A tyrosine, one residue from the end of the chain, supplied the only aromatic ring in the site on this target, a DUF86 domain-containing protein from Actinomycetes. The binder was a nanobody, and both chains are numbered sequentially. All structures and binding outcomes here were computed, not measured.

Target sequence: MTSADLLAGLVRALDHLAELTALGRERFDADVLVRLAVERLWITAGNYAGAYRVAAGVEAGTEPWSELYGYRNVLAHMLPEEISDDRVWFETVERAQRLRDELPDYP

Starting nanobody: QVQLVESGGGLVQAGDSLRLSCAASGLTPSIRALGWFRQAPGREREFVASIGWGGKAKYGTDSVKGRFAISRDNAKNTMYLQMNSLKPEDTAVYYCAAGRRKNLEESVDYWGQGTQVTVSS

Predicted starting complex, target first:
Amino acid sequence: MTSADLLAGLVRALDHLAELTALGRERFDADVLVRLAVERLWITAGNYAGAYRVAAGVEAGTEPWSELYGYRNVLAHMLPEEISDDRVWFETVERAQRLRDELPDYP
Amino acid sequence: QVQLVESGGGLVQAGDSLRLSCAASGLTPSIRALGWFRQAPGREREFVASIGWGGKAKYGTDSVKGRFAISRDNAKNTMYLQMNSLKPEDTAVYYCAAGRRKNLEESVDYWGQGTQVTVSS
Repeated sequence: MTSADLLAGLVRALDHLAELTALGRERFDADVLVRLAVERLWITAGNYAGAYRVAAGVEAGTEPWSELYGYRNVLAHMLPEEISDDRVWFETVERAQRLRDELPDYP
Repeated sequence: QVQLVESGGGLVQAGDSLRLSCAASGLTPSIRALGWFRQAPGREREFVASIGWGGKAKYGTDSVKGRFAISRDNAKNTMYLQMNSLKPEDTAVYYCAAGRRKNLEESVDYWGQGTQVTVSS
């Protein structure tokens, strides 16, 4: 995949996260499948961010790549019982669209 | 494909308010910026405002700042321009715009057909 393809995949994952939170907090609280989808999409976004950083030659530790990959690591290594649904909701509402804006222009 | 459709224009008196809407469809990950431009007769098209997906707004001139407010409803894929304290100088065709680059003021890839706003004194 090209760096442009990886970036597009990352943007798509962030857009899907926003679509899921647009269903509302009540739906998020009531539907485990929505919560699992949000968690999986964050891991997907972090995977695209990591791949893009390498493909584009971006220095390790550079934002927003560090934030995206770091959150992926947190979610990927936690047991389900360790994941706070409140925190996942808050982080998704606060971060998904902001991080979309922080991504570079396509090459 | 990207389609941008403006609505909400019309004839109003100085001091009135109007809200313009831009219904956007076909927005792909390649689209990085949305906003508004306007063009008065005999003038070049000028940047009015843009908004990021996170809701951060940018405005063109001081005369627009404070009177106009851009907003976006992510669920409806609709962008709005609330125009308050309208002046005859605001008379123009208003265009919804989208760009594949983040700085919409420097690069626009898609235009709507425009909606006329006429402000009488």

At the start, the binder's CDR1 lay against the target's Val11, Arg12 and C-terminal stretch from Arg100 to Tyr106. CDR2 met the helix bearing target Gln97 and Asp101, and CDR3 met the loop around target Asp105. Each round altered the running best, and swaps were carried forward only when they improved on it.

Round 1 changed the binder's arginine 100 to asparagine and arginine 101 to tyrosine, both in CDR3. The first arginine had grazed target Asp105 and Tyr106, while the second rested against Asp105. The thing to know about this pair is that it greatly weakened the predicted interaction. No reliable binding pose emerged, perhaps because two positive charges had been removed beside an acidic residue.

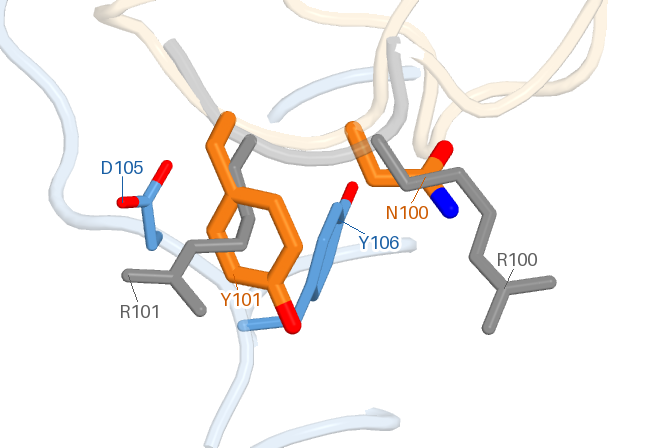
Binder arginine 100 to asparagine and arginine 101 to tyrosine, overlaid on the earlier pose, with old side chains gray, new ones orange, and target Asp105 and Tyr106 blue. The close-ups each come from a single predicted structure, whose polar contacts are dashed; a bond that most other predictions lack is treated as absent in the text.

Round 2 changed arginine 32 to histidine in CDR1. The arginine had hydrogen-bonded to the backbone of target Arg100, Leu103 and Pro104 and lain against Leu103 and Tyr106, despite the like charge of Arg100 nearby. When this swap was modeled, the complex was strongly destabilized. The binder could not be placed with confidence. Histidine is shorter and mostly neutral, and probably could not span the carbonyl oxygens exposed where the target's helix ends.

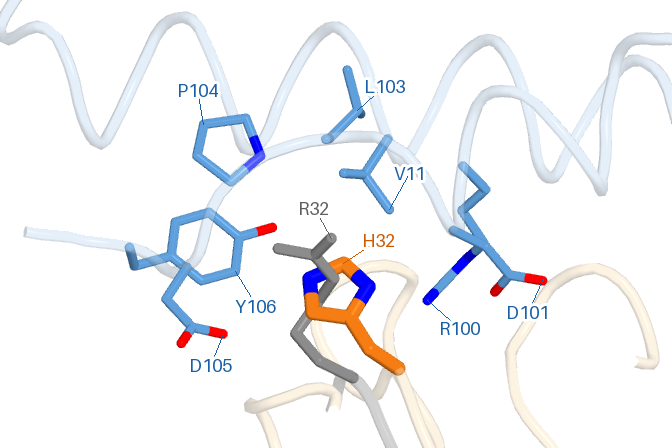
Arginine 32 to histidine, overlaid on the earlier pose, with target Arg100, Leu103, Pro104 and Tyr106.

Round 3 changed threonine 28 to serine, at a CDR1 position that only brushed target Arg100. Should this swap be adopted, the prediction ran, the target would be held more tightly, and the variant became the running best. Serine made the same glancing contact, so the contacts did not explain the gain.

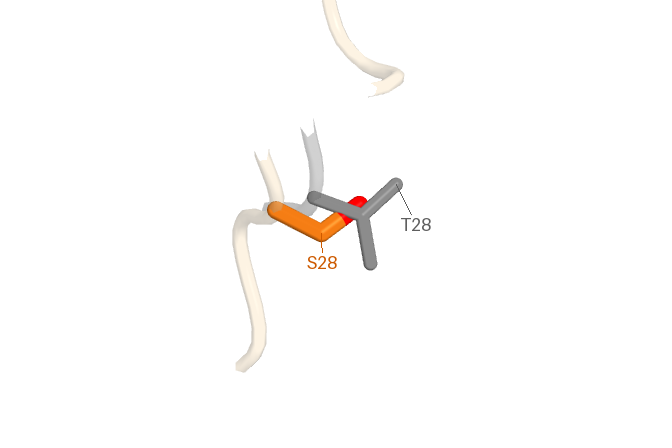
Threonine 28 to serine, with no target residue near enough to draw.

Round 4 changed proline 29 to tyrosine in CDR1, with glycine 52 to arginine and lysine 58 to asparagine in CDR2. The proline had rested on target Val11 and Arg12, its backbone hydrogen-bonded to Tyr106. The glycine had skimmed target Asp101, and the lysine had no lasting contact. For predicted binding, the combination was beneficial, and all three swaps were kept. Binder Tyr29 preserved the proline's contacts and added target Ala8, binder Arg52 settled against target Asp101, and binder Asn58 stayed clear. Fuller packing at either of the first two positions could have helped.

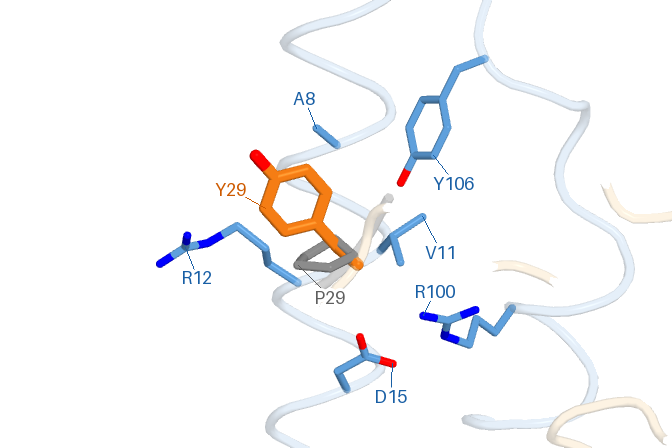
Proline 29 to tyrosine, with target Ala8, Val11, Arg12 and Tyr106.

Round 5 changed tyrosine 29 to isoleucine, isoleucine 31 to tyrosine and tryptophan 53 to threonine. Binder Tyr29 had covered target Ala8, Val11 and Arg12, and the backbone of binder Ile31 had bonded to target Arg100. The CDR2 tryptophan had lain across target Gln97 and Arg100, its backbone bonded to Asp101. Together, these swaps sharply weakened the predicted interaction. No dependable pose remained, plausibly because two broad aromatic contacts were lost at once.

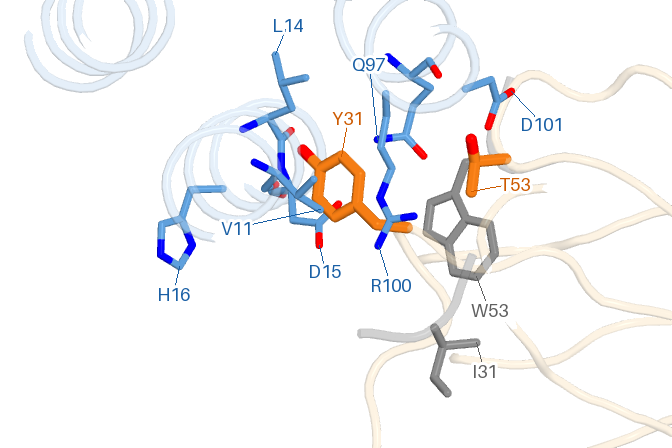
Isoleucine 31 to tyrosine and tryptophan 53 to threonine, overlaid on the earlier pose, with target Val11, Gln97, Arg100 and Asp101.

Round 6 changed tyrosine 29 to phenylalanine, arginine 52 to methionine and arginine 101 to tyrosine. The old residues had touched, respectively, the target's Val11 patch, Asp101 and Asp105, the last through a salt bridge as well as packing. When the set was modeled, the complex was greatly destabilized. Binder Phe29 had no stable contact, and Met52 scarcely reached target Asp101. Binder Tyr101 still met target Asp105 but could not pair with its charge, one possible cause among several.

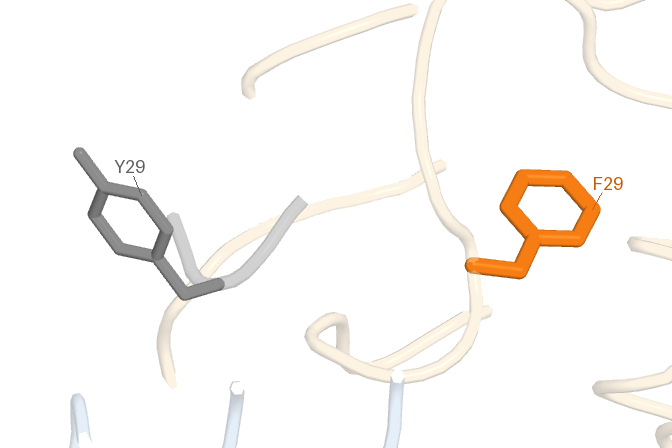
Tyrosine 29 to phenylalanine, with the old binder overlaid on the new pose and no target residue near enough to draw.

Round 7 changed arginine 32 to proline, replacing the side chain that bonded to the backbone of target Arg100, Leu103 and Pro104. Were this swap adopted, the target was expected to be held far more weakly. Proline only grazed target Arg100 and Asp101, while binder Tyr29 slid from its patch to target Leu14 and Asp15. The shift suggested that the arginine had held CDR1 in register.

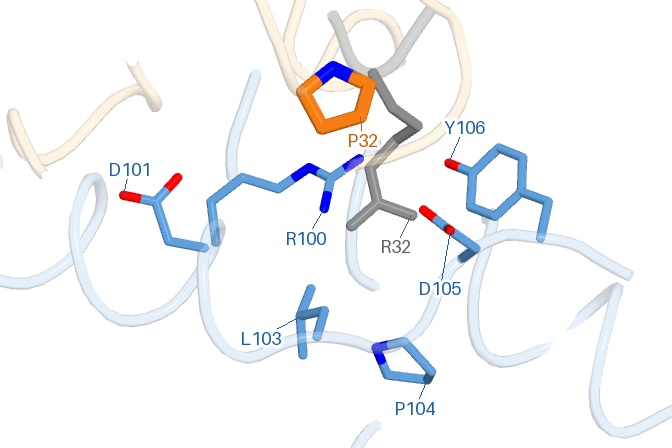
Arginine 32 to proline, with target Arg100, Asp101, Leu103 and Pro104.

Round 8 returned tyrosine 29 to proline and arginine 52 to glycine. The tyrosine had covered the target's Val11 patch, and the arginine had leaned on target Asp101. For computed binding, the reversal was detrimental. Proline kept target Val11, Arg12 and Tyr106 but lost Ala8, and glycine hardly reached Asp101. Because binder Asn58 remained, the gain in round 4 likely depended on position 29, position 52 or both.

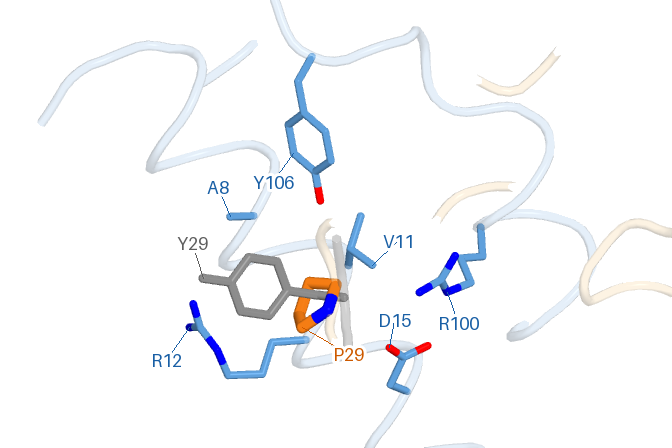
Tyrosine 29 to proline, with target Ala8, Val11, Arg12 and Tyr106.

Round 9 changed glycine 54 to glutamine and glycine 55 to leucine in CDR2. The first glycine had bonded through its backbone to target Asp101, which the second just brushed. The point to note is that the pair severely weakened the modeled interaction. No convincing pose was found. Glycine permits tight turns and close approach, and larger residues may have prevented either.

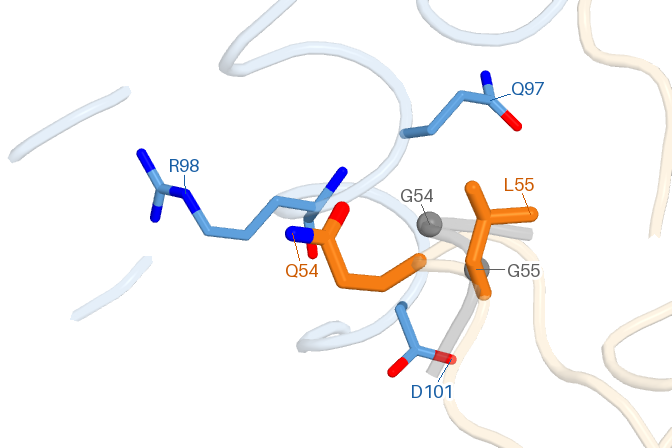
Glycine 54 to glutamine and glycine 55 to leucine, with target Gln97, Arg98 and Asp101.

Round 10 changed only tyrosine 29 to tryptophan, over target Ala8, Val11 and Arg12. When this swap was modeled, the complex was heavily destabilized. The binder's placement became uncertain, suggesting that the fused ring was too bulky for a spot that accepted proline and tyrosine.

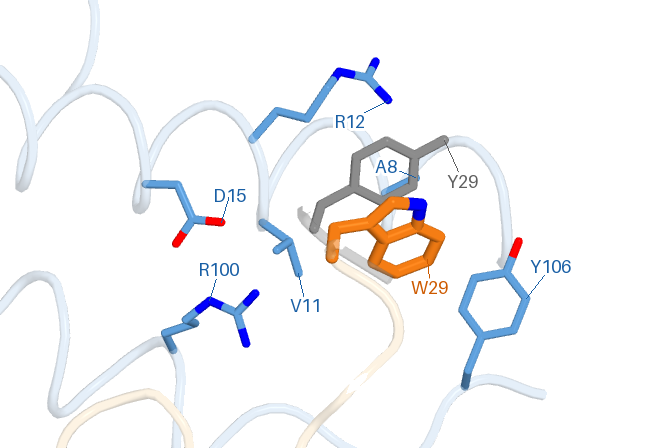
Tyrosine 29 to tryptophan, with target Ala8, Val11, Arg12 and Tyr106.

Round 11 changed serine 28 to aspartate, arginine 32 to serine and arginine 52 to glycine. In that order, the old residues had skimmed target Asp15 and Arg100, bonded to the target's C-terminal backbone, and rested on its Asp101. Should these swaps be adopted, the target would be held much more weakly, according to the prediction. No trustworthy pose remained. Losing binder Arg32 may have sufficed, judging from rounds 2 and 7.

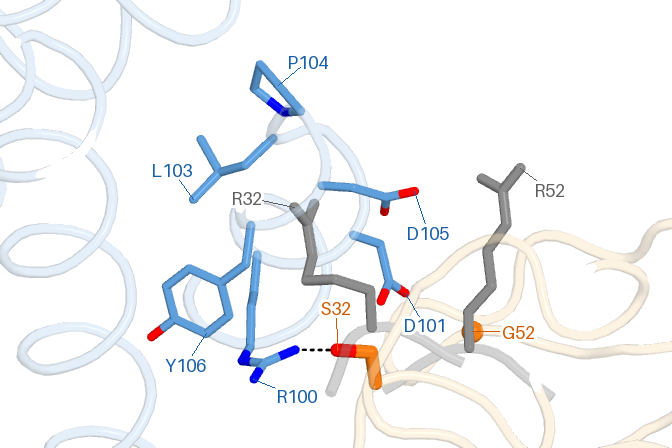
Arginine 32 to serine and arginine 52 to glycine, with target Arg100, Asp101, Leu103 and Pro104.

Round 12 changed isoleucine 31 to arginine, arginine 32 to glutamine and glycine 54 to arginine. The isoleucine and glycine had made backbone hydrogen bonds to target Arg100 and Asp101 respectively, while the arginine engaged the target's own backbone. For predicted binding, the set was highly detrimental. It gave no reliable pose. Glutamine donates hydrogen bonds but probably lacked the necessary reach and charge, and target Arg100 may have repelled the new arginines.

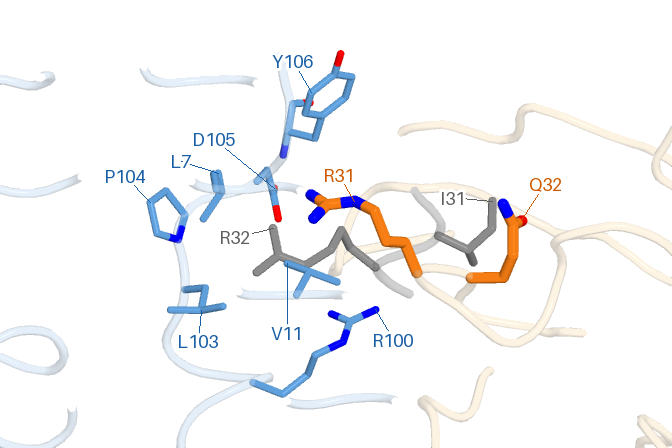
Isoleucine 31 to arginine and arginine 32 to glutamine, with target Val11, Arg100, Leu103 and Tyr106.

Round 13 changed serine 30 to isoleucine in CDR1 and arginine 52 to leucine in CDR2. The serine had brushed target Tyr106, and the arginine had pressed on target Asp101. The thing to know about this pair is that it strengthened the predicted interaction, so it entered the running best. Both contacts persisted much as before, leaving the gain unexplained, although position 52 evidently needed no positive charge to sit beside the aspartate.

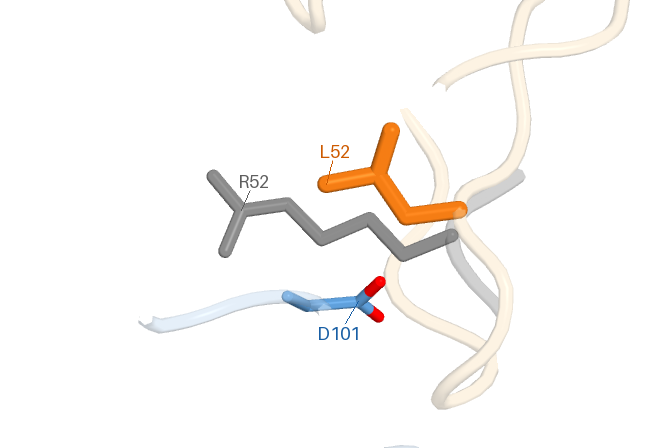
Arginine 52 to leucine, with target Asp101.

Round 14 changed leucine 52 to tyrosine and lysine 102 to tyrosine. The leucine had rested on target Asp101. The CDR3 lysine had hydrogen-bonded to the backbone of target Asp101 and Leu103, and through its own backbone to Asp105. When the pair was modeled, the complex was badly destabilized. No clear pose emerged. Tyrosine probably could not replace lysine's charged tip among the carbonyls, though crowding at position 52 was also possible.

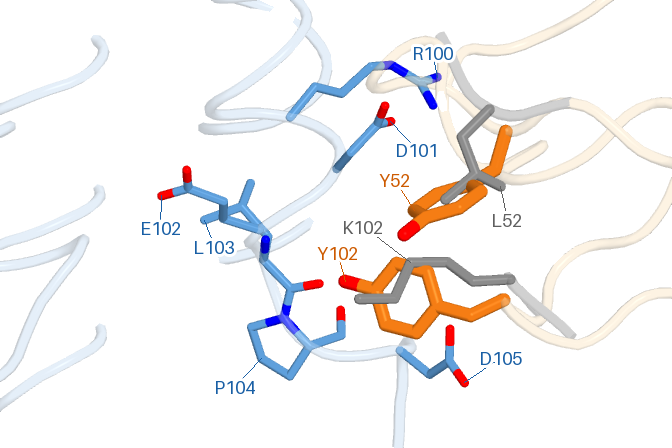
Leucine 52 to tyrosine and lysine 102 to tyrosine, overlaid on the earlier pose, with target Asp101, Leu103 and Asp105.

Round 15 changed tyrosine 29 to phenylalanine and arginine 32 to isoleucine, at the CDR1 contacts with the target's Val11 patch and C-terminal backbone. Were both adopted, the target was predicted to be held far more loosely. The binder found no assured position. Isoleucine's side chain cannot donate hydrogen bonds, which could explain the result whatever the tyrosine's hydroxyl contributed.

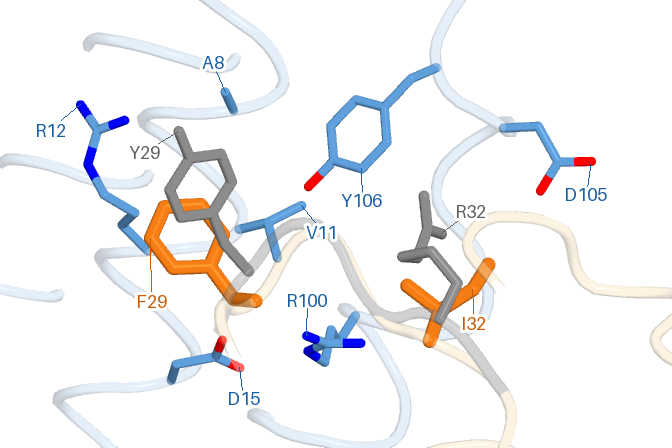
Tyrosine 29 to phenylalanine and arginine 32 to isoleucine, overlaid on the earlier pose, with target Val11, Arg12, Arg100 and Tyr106.

Round 16 changed isoleucine 30 to valine, arginine 32 to proline and lysine 102 to glutamate. The isoleucine had grazed target Tyr106, and both basic residues had bonded to the target's backbone around Leu103. For modeled binding, the combination was very detrimental. No credible pose survived, probably because both donors were gone and a negative charge now faced an acidic stretch.

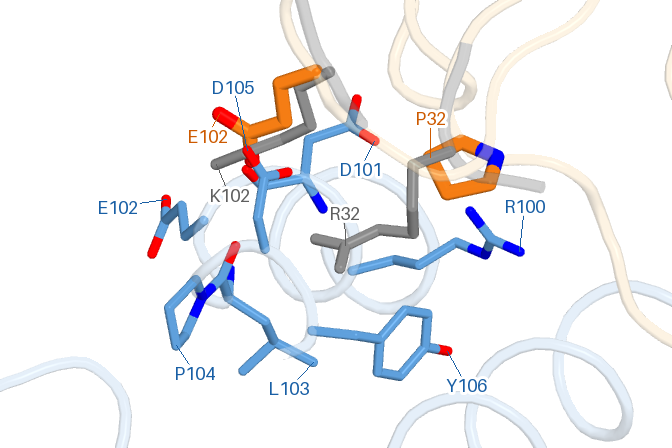
Arginine 32 to proline and lysine 102 to glutamate, overlaid on the earlier pose, with target Arg100 through Tyr106.

Round 17 changed serine 28 to glutamate, arginine 32 to tyrosine and arginine 101 to tyrosine. The serine had lightly touched target Asp15 and Arg100, while the arginines had met the target's C-terminal backbone and Asp105 respectively. These swaps greatly weakened the computed interaction. The pose was left undetermined, and the loss of binder Arg32 was again a likely cause, though not an isolated one.

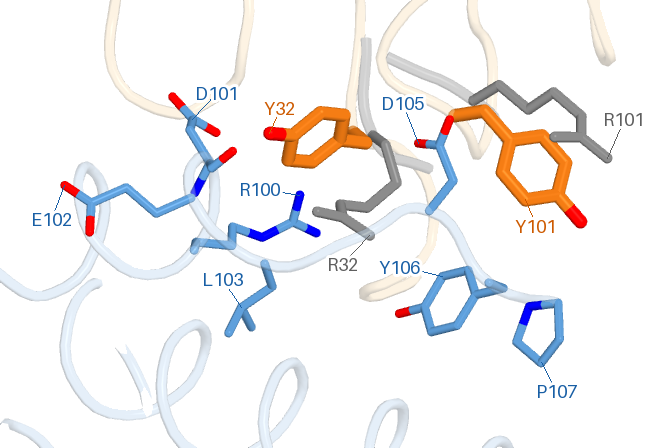
Arginine 32 to tyrosine and arginine 101 to tyrosine, overlaid on the earlier pose, with target Arg100, Leu103, Asp105 and Tyr106.

Round 18 changed tyrosine 29 to arginine, over target Ala8, Val11 and Arg12. When this swap was modeled, the complex was strongly destabilized. The new arginine lay near the like charge of target Arg12, leaned on Asp15 and bonded through its backbone to Arg100. Binder Arg32 gained a salt bridge to target Asp105 but left Tyr106, and hydrogen bonds were lost from binder Ile31 to target Arg100 and from binder Lys102 to target Asp101. Repulsion and lost packing may have shifted the whole interface.

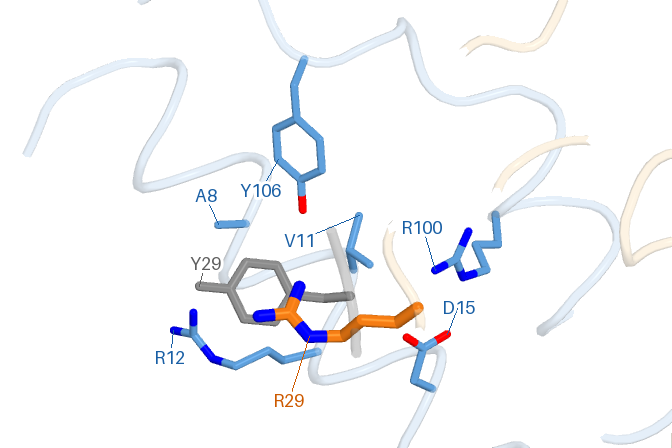
Tyrosine 29 to arginine, with target Val11, Arg12, Asp15 and Arg100.

Round 19 changed arginine 32 to tyrosine and tryptophan 53 to tyrosine. The arginine had bonded to the target's C-terminal backbone, and the tryptophan had covered target Gln97 and Arg100. Should the pair be adopted, the target would be expected to be held much more weakly. No secure pose appeared. The missing arginine could account for that, so the effect of the smaller ring at position 53 remained unknown.

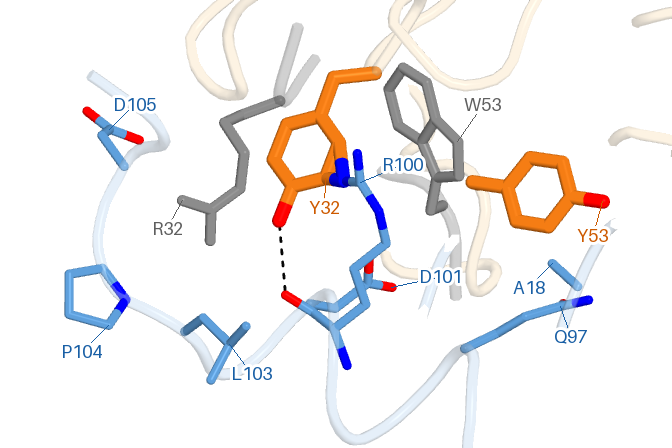
Arginine 32 to tyrosine and tryptophan 53 to tyrosine, with target Gln97, Arg100, Leu103 and Pro104.

The overall best was the design from round 13: QVQLVESGGGLVQAGDSLRLSCAASGLSYIIRALGWFRQAPGREREFVASILWGGKANYGTDSVKGRFAISRDNAKNTMYLQMNSLKPEDTAVYYCAAGRRKNLEESVDYWGQGTQVTVSS

It differed from the start by carrying Ser28, Tyr29, Ile30, Leu52 and Asn58, and its predicted binding was far better. Its confidently modeled interface also included a hydrogen bond from the binder's framework Asn74 to target Gln97.

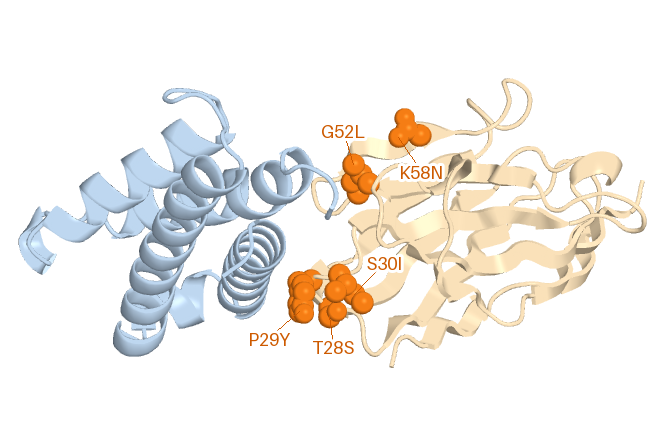
The final complex, with the target pale blue, the binder pale orange, and side chains that differ from the start as orange spheres.

The predictions favored a binder that offered long, positively charged hydrogen-bond donors to the target's backbone from Arg100 to Pro104. The clearest case was binder Arg32, which was never replaced without a large loss. Binder Lys102 served the same stretch, and binder Arg101 lay on target Asp105, although both were changed only alongside other residues.

Around those donors, the predictions favored tyrosine at binder position 29, over target Ala8, Val11 and Arg12, and disfavored tryptophan or arginine there. With evidence only from combined swaps, they also favored leucine at 52, the broad ring of tryptophan at 53, glycines at 54 and 55, and keeping isoleucine at 31 with its backbone hydrogen bond. The changes to avoid were those that crowded the CDR2 turn or stripped positive charge from the binder opposite the target's C-terminal stretch.